Scientist: The target is a DUF4259 domain-containing protein from Nocardioides.

Target sequence: MSVWGTGAFENDEAAAWCDELDDHADPGDFAVRTLRTGDTPGRVVAAASWLAAGVPGVAEPVDGPSTPPITPDAETADAAVEALGAVLTDEPWFGQWADPAERAAARAYVRSVIETWETTIG

Starting binder: PLSPEDQELYDEGRARGFSSPEAIFRWMEVRKKRDAAREASGGLDRAARLRQAAEQRRQRRRQ

Computed backbone of the complex, before any changes:
């Protein structure tokens, strides 16, 4: 497993997820299932970030899938917040960033995606 | 009519279970773009390409 940055798509898990999404017949369903199945942290952050880019006013993340973002359905925000909350507790995931400043930035990125989704709730 | 290469890709799309020809054609465009990027990088997968690009950007910022 390799990381090369602190963004959603700067790791091996997310890159693989992007390839799967780009090949999937129903990419929105694939992304939401990623959130709901309790998948690995890189895949969860990738799915939540890609889906968030479909929310009006949210910028597309750098290096994401080739598949254009879609408008998320009403239940997506709760699933994203719950799944991302679980990612924040996964110490082995954040341990991949040896530099403490990069670890903090990786955590901050995840928190920023949670905040984006919480803003859509109300 | 589709080229032999496009017909083969379309048939692959049909096998993947897309719901309409329009969905298959959109997927074909996504697939062609991904394959072209892999070819341009000498066969690197997505992770390797992105890792290499990030390292190059970091080196340029050190000037």
């Amino acid at each position: 497993m390799s990381v090369w940055g602190t963004g959603a798509f700067e790791n091996d898990e997310a890159a693989a997820w992007c390839d799967e999404l780009d090949d999937h017949a129903d990419p929105g369903d694939f992304a939401v299932r990623t959130l709901r199945t309790g998948d690995t942290p890189g895949r969860v952050v990738a799915a939540a970030s890609w889906l968030a880019a479909g929310v009006p006013g949210v910028a597309e993340p750098v290096d994401g899938p080739s598949t254009p973002p879609i408008t998320p359905d009403a239940e997506t925000a709760d699933a994203a917040v719950e799944a991302l909350g679980a990612v924040l507790t996964d110490e082995p995931w954040f341990g991949q960033w040896a530099d403490p400043a990069e670890r903090a930035a990786a955590r901050a990125y995840v928190r920023s995606v949670i905040e984006t989704w919480e803003t859509t709730i109300g | 009519p589709l080229s032999p290469e496009d017909q083969e890709l379309y048939d692959e799309g049909r096998a993947r279970g897309f719901s309409s020809p329009e969905a298959i054609f959109r997927w074909m465009e996504v697939r062609k773009k991904r394959d072209a990027a892999r070819e341009a990088s000498g066969g690197l997968d997505r992770a390797a390409r992105l890792r290499q690009a990030a390292e190059q950007r970091r080196q340029r910022r050190r000037q």

Colleague: Every structure and binding outcome here comes from computation rather than experiment.

Scientist: The first trial changes the binder's Arg34 to Gln in helix 2 and Arg51 to Ala in helix 3. Assess whether that damages binding.

Colleague: The starting design has no reliable placement on the target, so neither arginine has known contacts. Predicted binding does suffer. The variant has no reliable placement either, which leaves the decline unexplained, and the starting design stays.

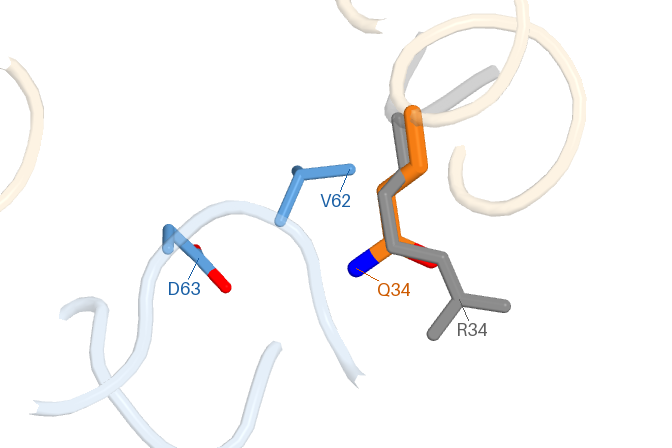
Arg34 to Gln near target Val62 and Asp63, with the old binder overlaid on the new pose; close-ups show old side chains gray, new ones orange and target residues blue. These views use one predicted model apiece and draw its polar contacts as dashes; the text goes by what most predictions agree on, which may be fewer bonds.

Scientist: What's the binding outcome of Arg26 to Gln with Arg38 to Glu, both in helix 2 and also without known contacts?

Colleague: A predicted improvement, making this the best design so far. The binder now settles on the target, with Gln26 against target Pro68, while Glu38 finds no consistent partner. Gln26 may suit the uncharged proline ring better, but neither change is tested alone.

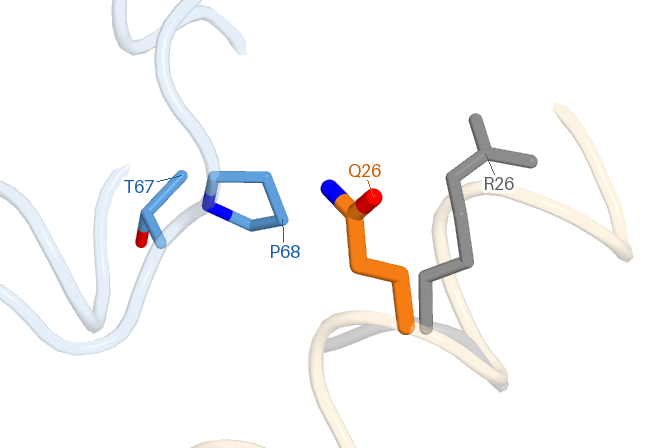
Arg26 to Gln, with target Thr67 and Pro68.

Scientist: Trp27 in helix 2 hydrogen-bonds to target Asp23. Should I expect Trp27 to Phe to boost binding?

Colleague: Yes, a boost is predicted, and Phe27 is kept. It only grazes target Asp22 and Asp23, but binder Phe18 now rests against Asp23, and binder Arg34 forms a salt bridge with target Asp19. Perhaps the smaller ring lets its neighbors approach more closely.

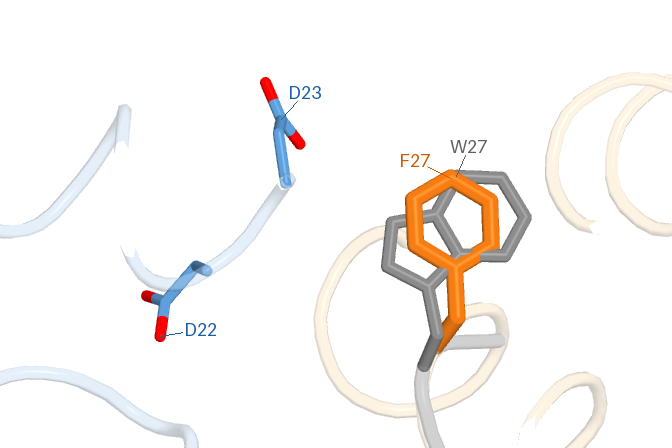
Trp27 to Phe, with target Asp22 and Asp23.

Scientist: Leu50 in helix 3 lies against target Trp4 and Asp63. Assess whether Leu50 to Tyr damages binding.

Colleague: It does; predicted binding suffers badly, so Leu50 stays. The binder loses its defined placement. The larger ring may not fit this arrangement of the interface, though there are no contacts to confirm that.

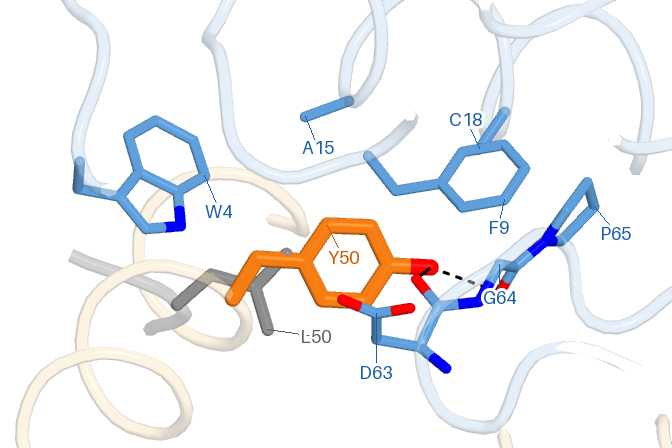
Leu50 to Tyr, with target residues including Trp4, Asp63 and Gly64.

Scientist: What's the outcome of Phe18 to Tyr with Val30 to Lys? Phe18, in a loop, touches target Asp23, His24 and Ala25, and Val30, in helix 2, touches target Asp22 and Ser66.

Colleague: A predicted improvement, and both carry forward. The binder shifts. Tyr18 lies against target Thr67, Pro68 and Ile70 and hydrogen-bonds to the Pro68 backbone. Lys30 runs along target Ser66, Thr67 and Pro68 and forms a salt bridge with Glu60.

Binder Phe27 also reaches Pro68, and binder Arg16 trades its contact with Asp23 for hydrogen bonds to the backbone of Asp22 and His24. Binder Arg31 and Arg34 lose their salt bridges to Asp23 and Asp19. The new grip on the target's proline-rich loop plausibly outweighs those losses, though this trial cannot divide the credit.

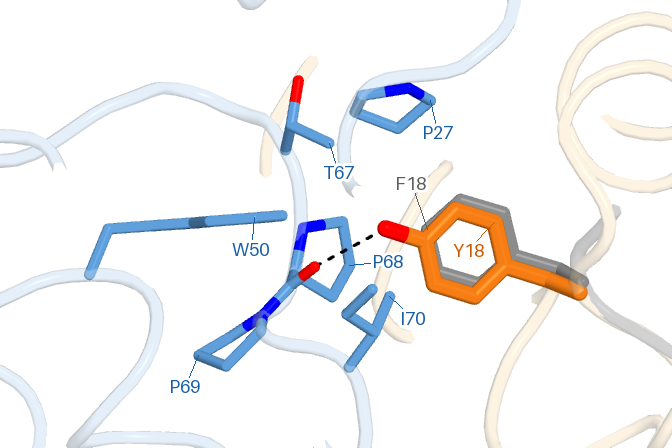
Phe18 to Tyr, with the old binder overlaid on the new pose and target residues including Thr67, Pro68 and Ile70.

Scientist: Should I expect a boost from Tyr18 to Thr with Arg57 to Met? Tyr18 has those loop contacts, and Arg57 in helix 3 forms salt bridges with target Glu10 and Asp63.

Colleague: No, expect a decline, so neither is kept. Thr18 merely brushes target Ala25, and Met57 has no lasting contact. The binder shifts, giving Lys30 new hydrogen bonds to target Asp22 and Thr67, but costing Arg16 its backbone bonds and Phe27 its contact with Pro68. Losing the ring, the charge or both could be responsible.

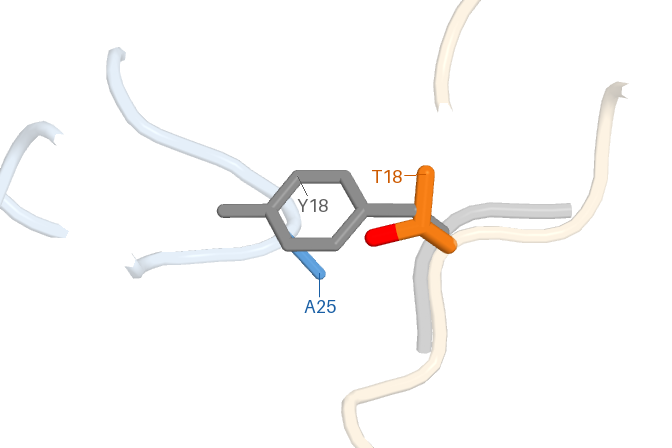
Tyr18 to Thr near target Ala25, with the old binder overlaid on the new pose.

Scientist: Assess whether Lys30 to Leu with Ala47 to Val damages binding. Lys30 pairs with target Glu60 and lines the loop, while Ala47 in helix 3 touches target Trp4.

Colleague: It does; predicted binding falls sharply, and both are dropped. Leu30 still lines Ser66, Thr67 and Pro68, and Val47 still touches Trp4. The visible loss is the Glu60 salt bridge, which leucine cannot make, although valine's extra bulk may also contribute.

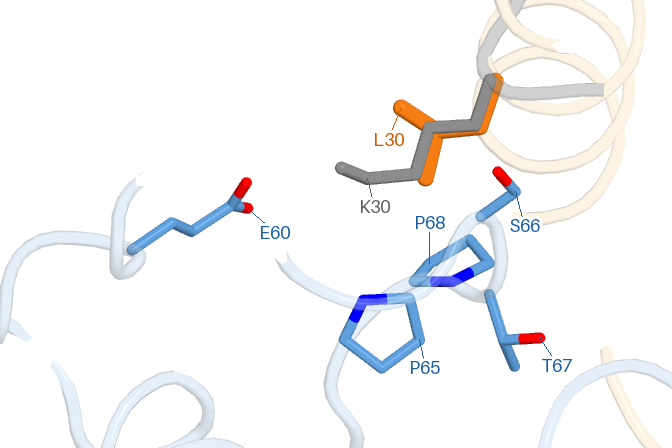
Lys30 to Leu, with target Glu60 and the loop from Pro65 to Pro68.

Scientist: Arg31 in helix 2 rests on target Asp22 and hydrogen-bonds to Thr67 and the backbone of Asp22 and Ser66. What's the outcome of Arg31 to Lys?

Colleague: A large predicted reduction, so Arg31 stays. The variant has no dependable binding position, despite keeping the charge. Arginine's flat guanidinium group can donate hydrogen bonds to several separated partners, and lysine's single amino group probably cannot span them.

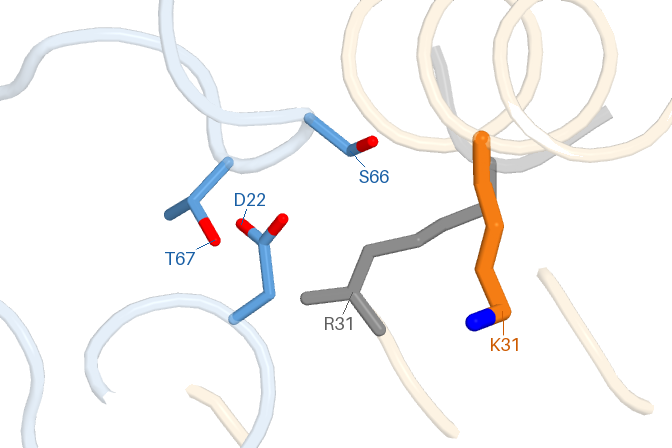
Arg31 to Lys, with target Asp22, Ser66 and Thr67.

Scientist: Should I expect a boost from Arg46 to Gln with Ala47 to Phe? Ala47 touches Trp4. Arg46, also in helix 3, lies against target Ala15, Cys18 and Asp19, forms salt bridges with Asp19 and Asp22, and hydrogen-bonds to the Gly64 backbone.

Colleague: No, expect a steep decline, and both are discarded. The binder no longer settles convincingly. Glutamine cannot replace those salt bridges, and phenylalanine may crowd Trp4; either could explain it.

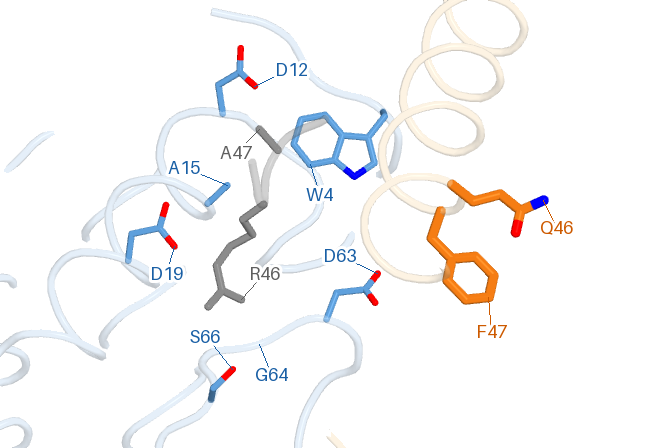
Arg46 to Gln and Ala47 to Phe, overlaid on the earlier pose, with target residues including Trp4, Ala15 and Asp19.

Scientist: Arg16 in helix 1 hydrogen-bonds to the backbone of target Asp22 and His24. Assess whether Arg16 to Met damages binding.

Colleague: It does; predicted binding suffers, and Arg16 stays. Met16 touches target Pro27, and binder Arg31 gains contact with Ser66. Methionine's side chain cannot donate hydrogen bonds, however, and the added packing apparently fails to compensate.

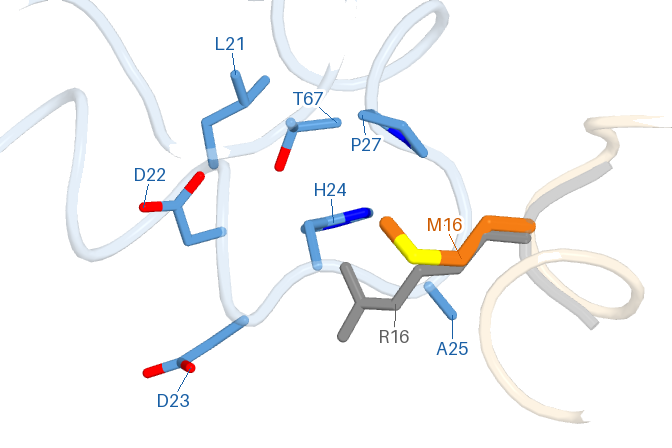
Arg16 to Met, with target residues including Asp22, His24 and Pro27.

Scientist: What's the outcome of Ala47 to Tyr with Arg51 to Val? Both original residues touch target Trp4, and Arg51 also forms a salt bridge with Asp12.

Colleague: A large predicted reduction, so neither carries forward. No reliable placement emerges. Valine cannot pair with Asp12, and tyrosine may be too big for alanine's space, but the effects cannot be separated.

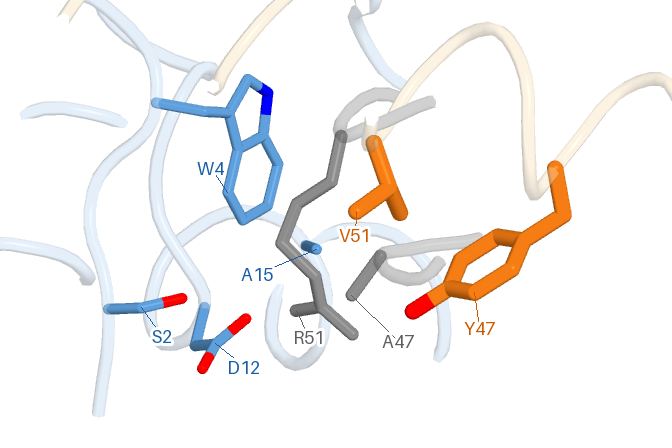
Arg51 to Val and Ala47 to Tyr, overlaid on the earlier pose, with target Ser2, Trp4, Asp12 and Ala15.

Scientist: Should I expect Tyr18 to Phe to boost binding? Tyr18 touches Thr67, Pro68 and Ile70 and bonds to the Pro68 backbone.

Colleague: No, expect essentially no change, and Tyr18 stays. Phe18 keeps the packing without the hydrogen bond, while binder Arg16 gains contact with Asp23. The ring seems to matter more than the hydroxyl. This also suggests that Lys30 supplied most of the gain when it arrived with Tyr18.

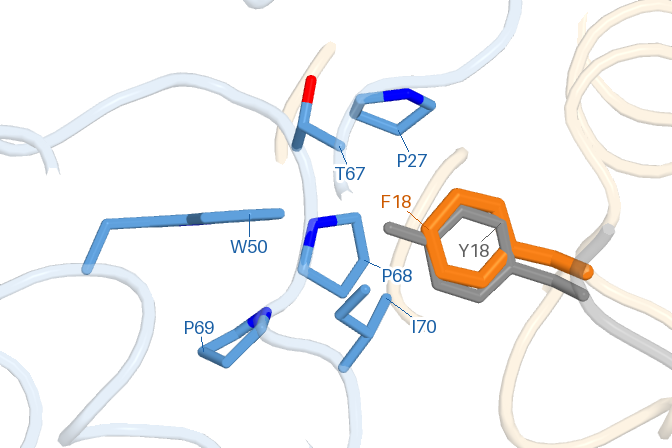
Tyr18 to Phe, with target residues including Thr67, Pro68 and Ile70.

Scientist: Assess whether Tyr18 to Asn with Ala47 to Tyr damages binding, given their respective contacts with that loop and Trp4.

Colleague: It does; predicted binding drops steeply, and both are set aside. The binder's position becomes uncertain. Asparagine lacks a ring to cover the loop, and Tyr47 may again crowd Trp4. Every larger residue tried at 47 accompanies a large loss, but always alongside another change.

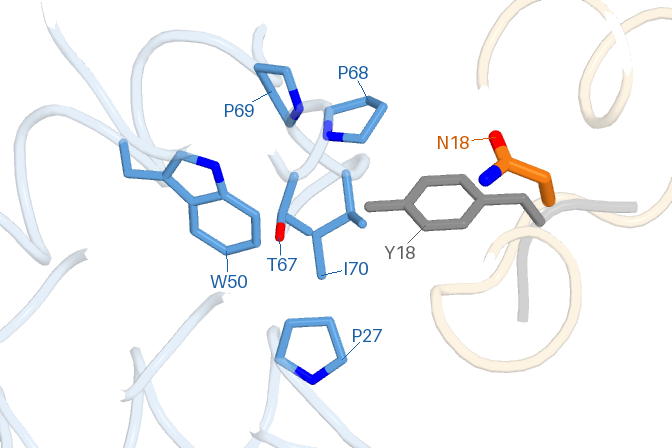
Tyr18 to Asn, overlaid on the earlier pose, with target residues including Thr67, Pro68 and Ile70.

Scientist: What's the outcome of Arg16 to Tyr, replacing the side chain that bonds to the Asp22 and His24 backbone?

Colleague: A large predicted reduction, so Arg16 remains. The variant finds no trustworthy placement. A rigid ring with one hydroxyl probably cannot reach both backbone oxygens as a flexible, positively charged side chain can.

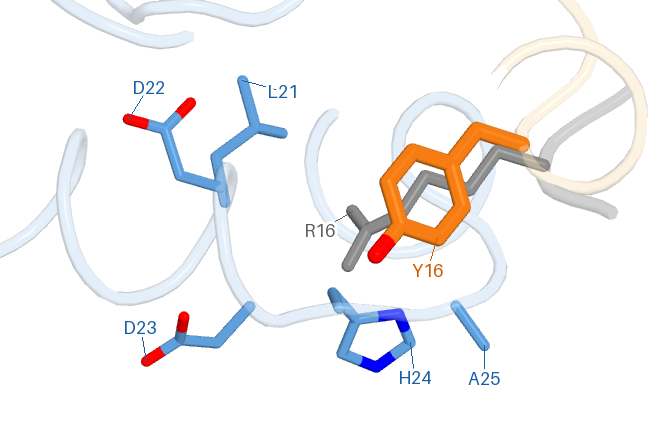
Arg16 to Tyr, with target Leu21 through Ala25.

Scientist: Should I expect a boost from Leu50 to Tyr in the design that now carries Tyr18 and Lys30? Leu50 still touches Trp4 and Asp63.

Colleague: Yes, a boost is predicted, making this the best design so far. Tyr50 keeps both contacts and adds hydrogen bonds to the backbone of target Asp63 and Gly64. Binder Arg31 gains contact with Ser66 and Arg34 pairs with Asp22, while binder Ala54 leaves Trp4. The same change fares badly without Tyr18 and Lys30, so the shift they bring probably lets the tyrosine fit.

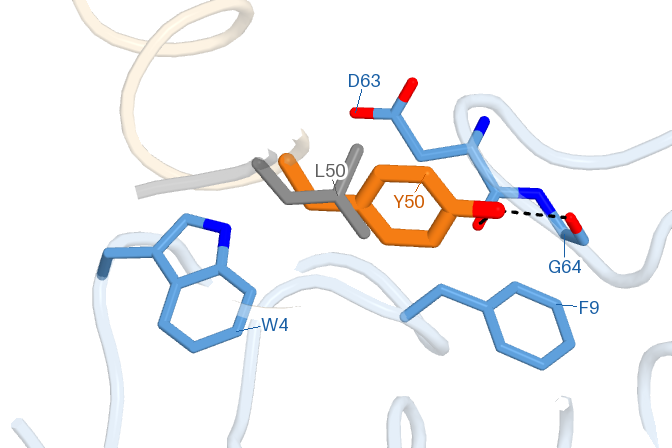
Leu50 to Tyr, with target Trp4, Phe9, Asp63 and Gly64.

Scientist: Assess whether Arg16 to Lys damages binding, given arginine's bonds to the Asp22 and His24 backbone.

Colleague: It doesn't; predicted binding is stable, and with no clear gain Arg16 stays. Lys16 makes both backbone bonds, although binder Arg31 loses some contact with Ser66. Unlike position 31, this site seems to accept either flexible, positive donor.

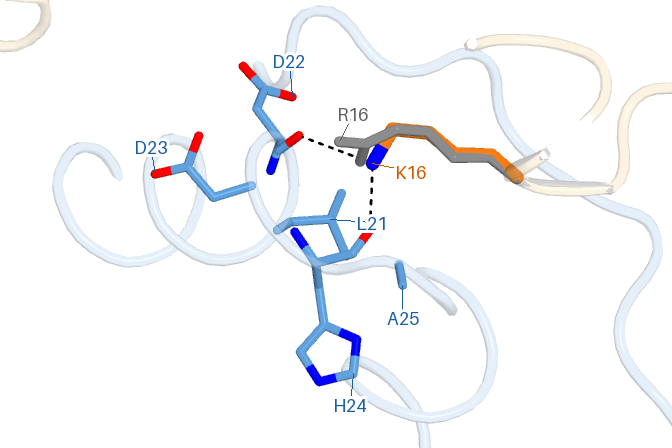
Arg16 to Lys, with target Leu21 through Ala25.

Scientist: Which design is best overall?

Colleague: The one carrying Phe18 to Tyr, Arg26 to Gln, Trp27 to Phe, Val30 to Lys, Arg38 to Glu and Leu50 to Tyr. It is predicted to bind far better than the start, with a confidently modelled interface.

Final binder: PLSPEDQELYDEGRARGYSSPEAIFQFMEKRKKRDAAEEASGGLDRAARYRQAAEQRRQRRRQ

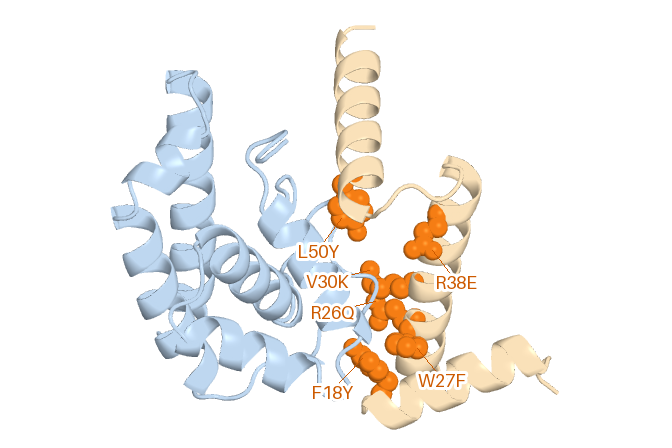
The whole final complex, with the target pale blue, the binder pale orange and side chains that differ from the start as orange spheres.

Scientist: What does this target want from a binder?

Colleague: The predictions favor positive side chains facing its acidic surface: binder Lys30 at target Glu60, Arg34 at Asp22, Arg46 at Asp19 and Asp22, Arg51 at Asp12, and Arg57 at Glu10 and Asp63. The arginines among these are never tested alone, so their individual importance is uncertain. For hydrogen bonds to the target's backbone, the predictions favor arginine over lysine at 31 and either at 16, while binder Arg58 also bonds to the Trp4 backbone.

They also favor an aromatic ring at binder position 18, covering target Pro68 alongside Gln26 and Phe27. Beside target Trp4, they favor a small residue at 47, tentatively, and tyrosine at 50 once Tyr18 and Lys30 are present. They argue against removing the ring at 18, adding bulk at 47, or trading the positive contacts for uncharged side chains.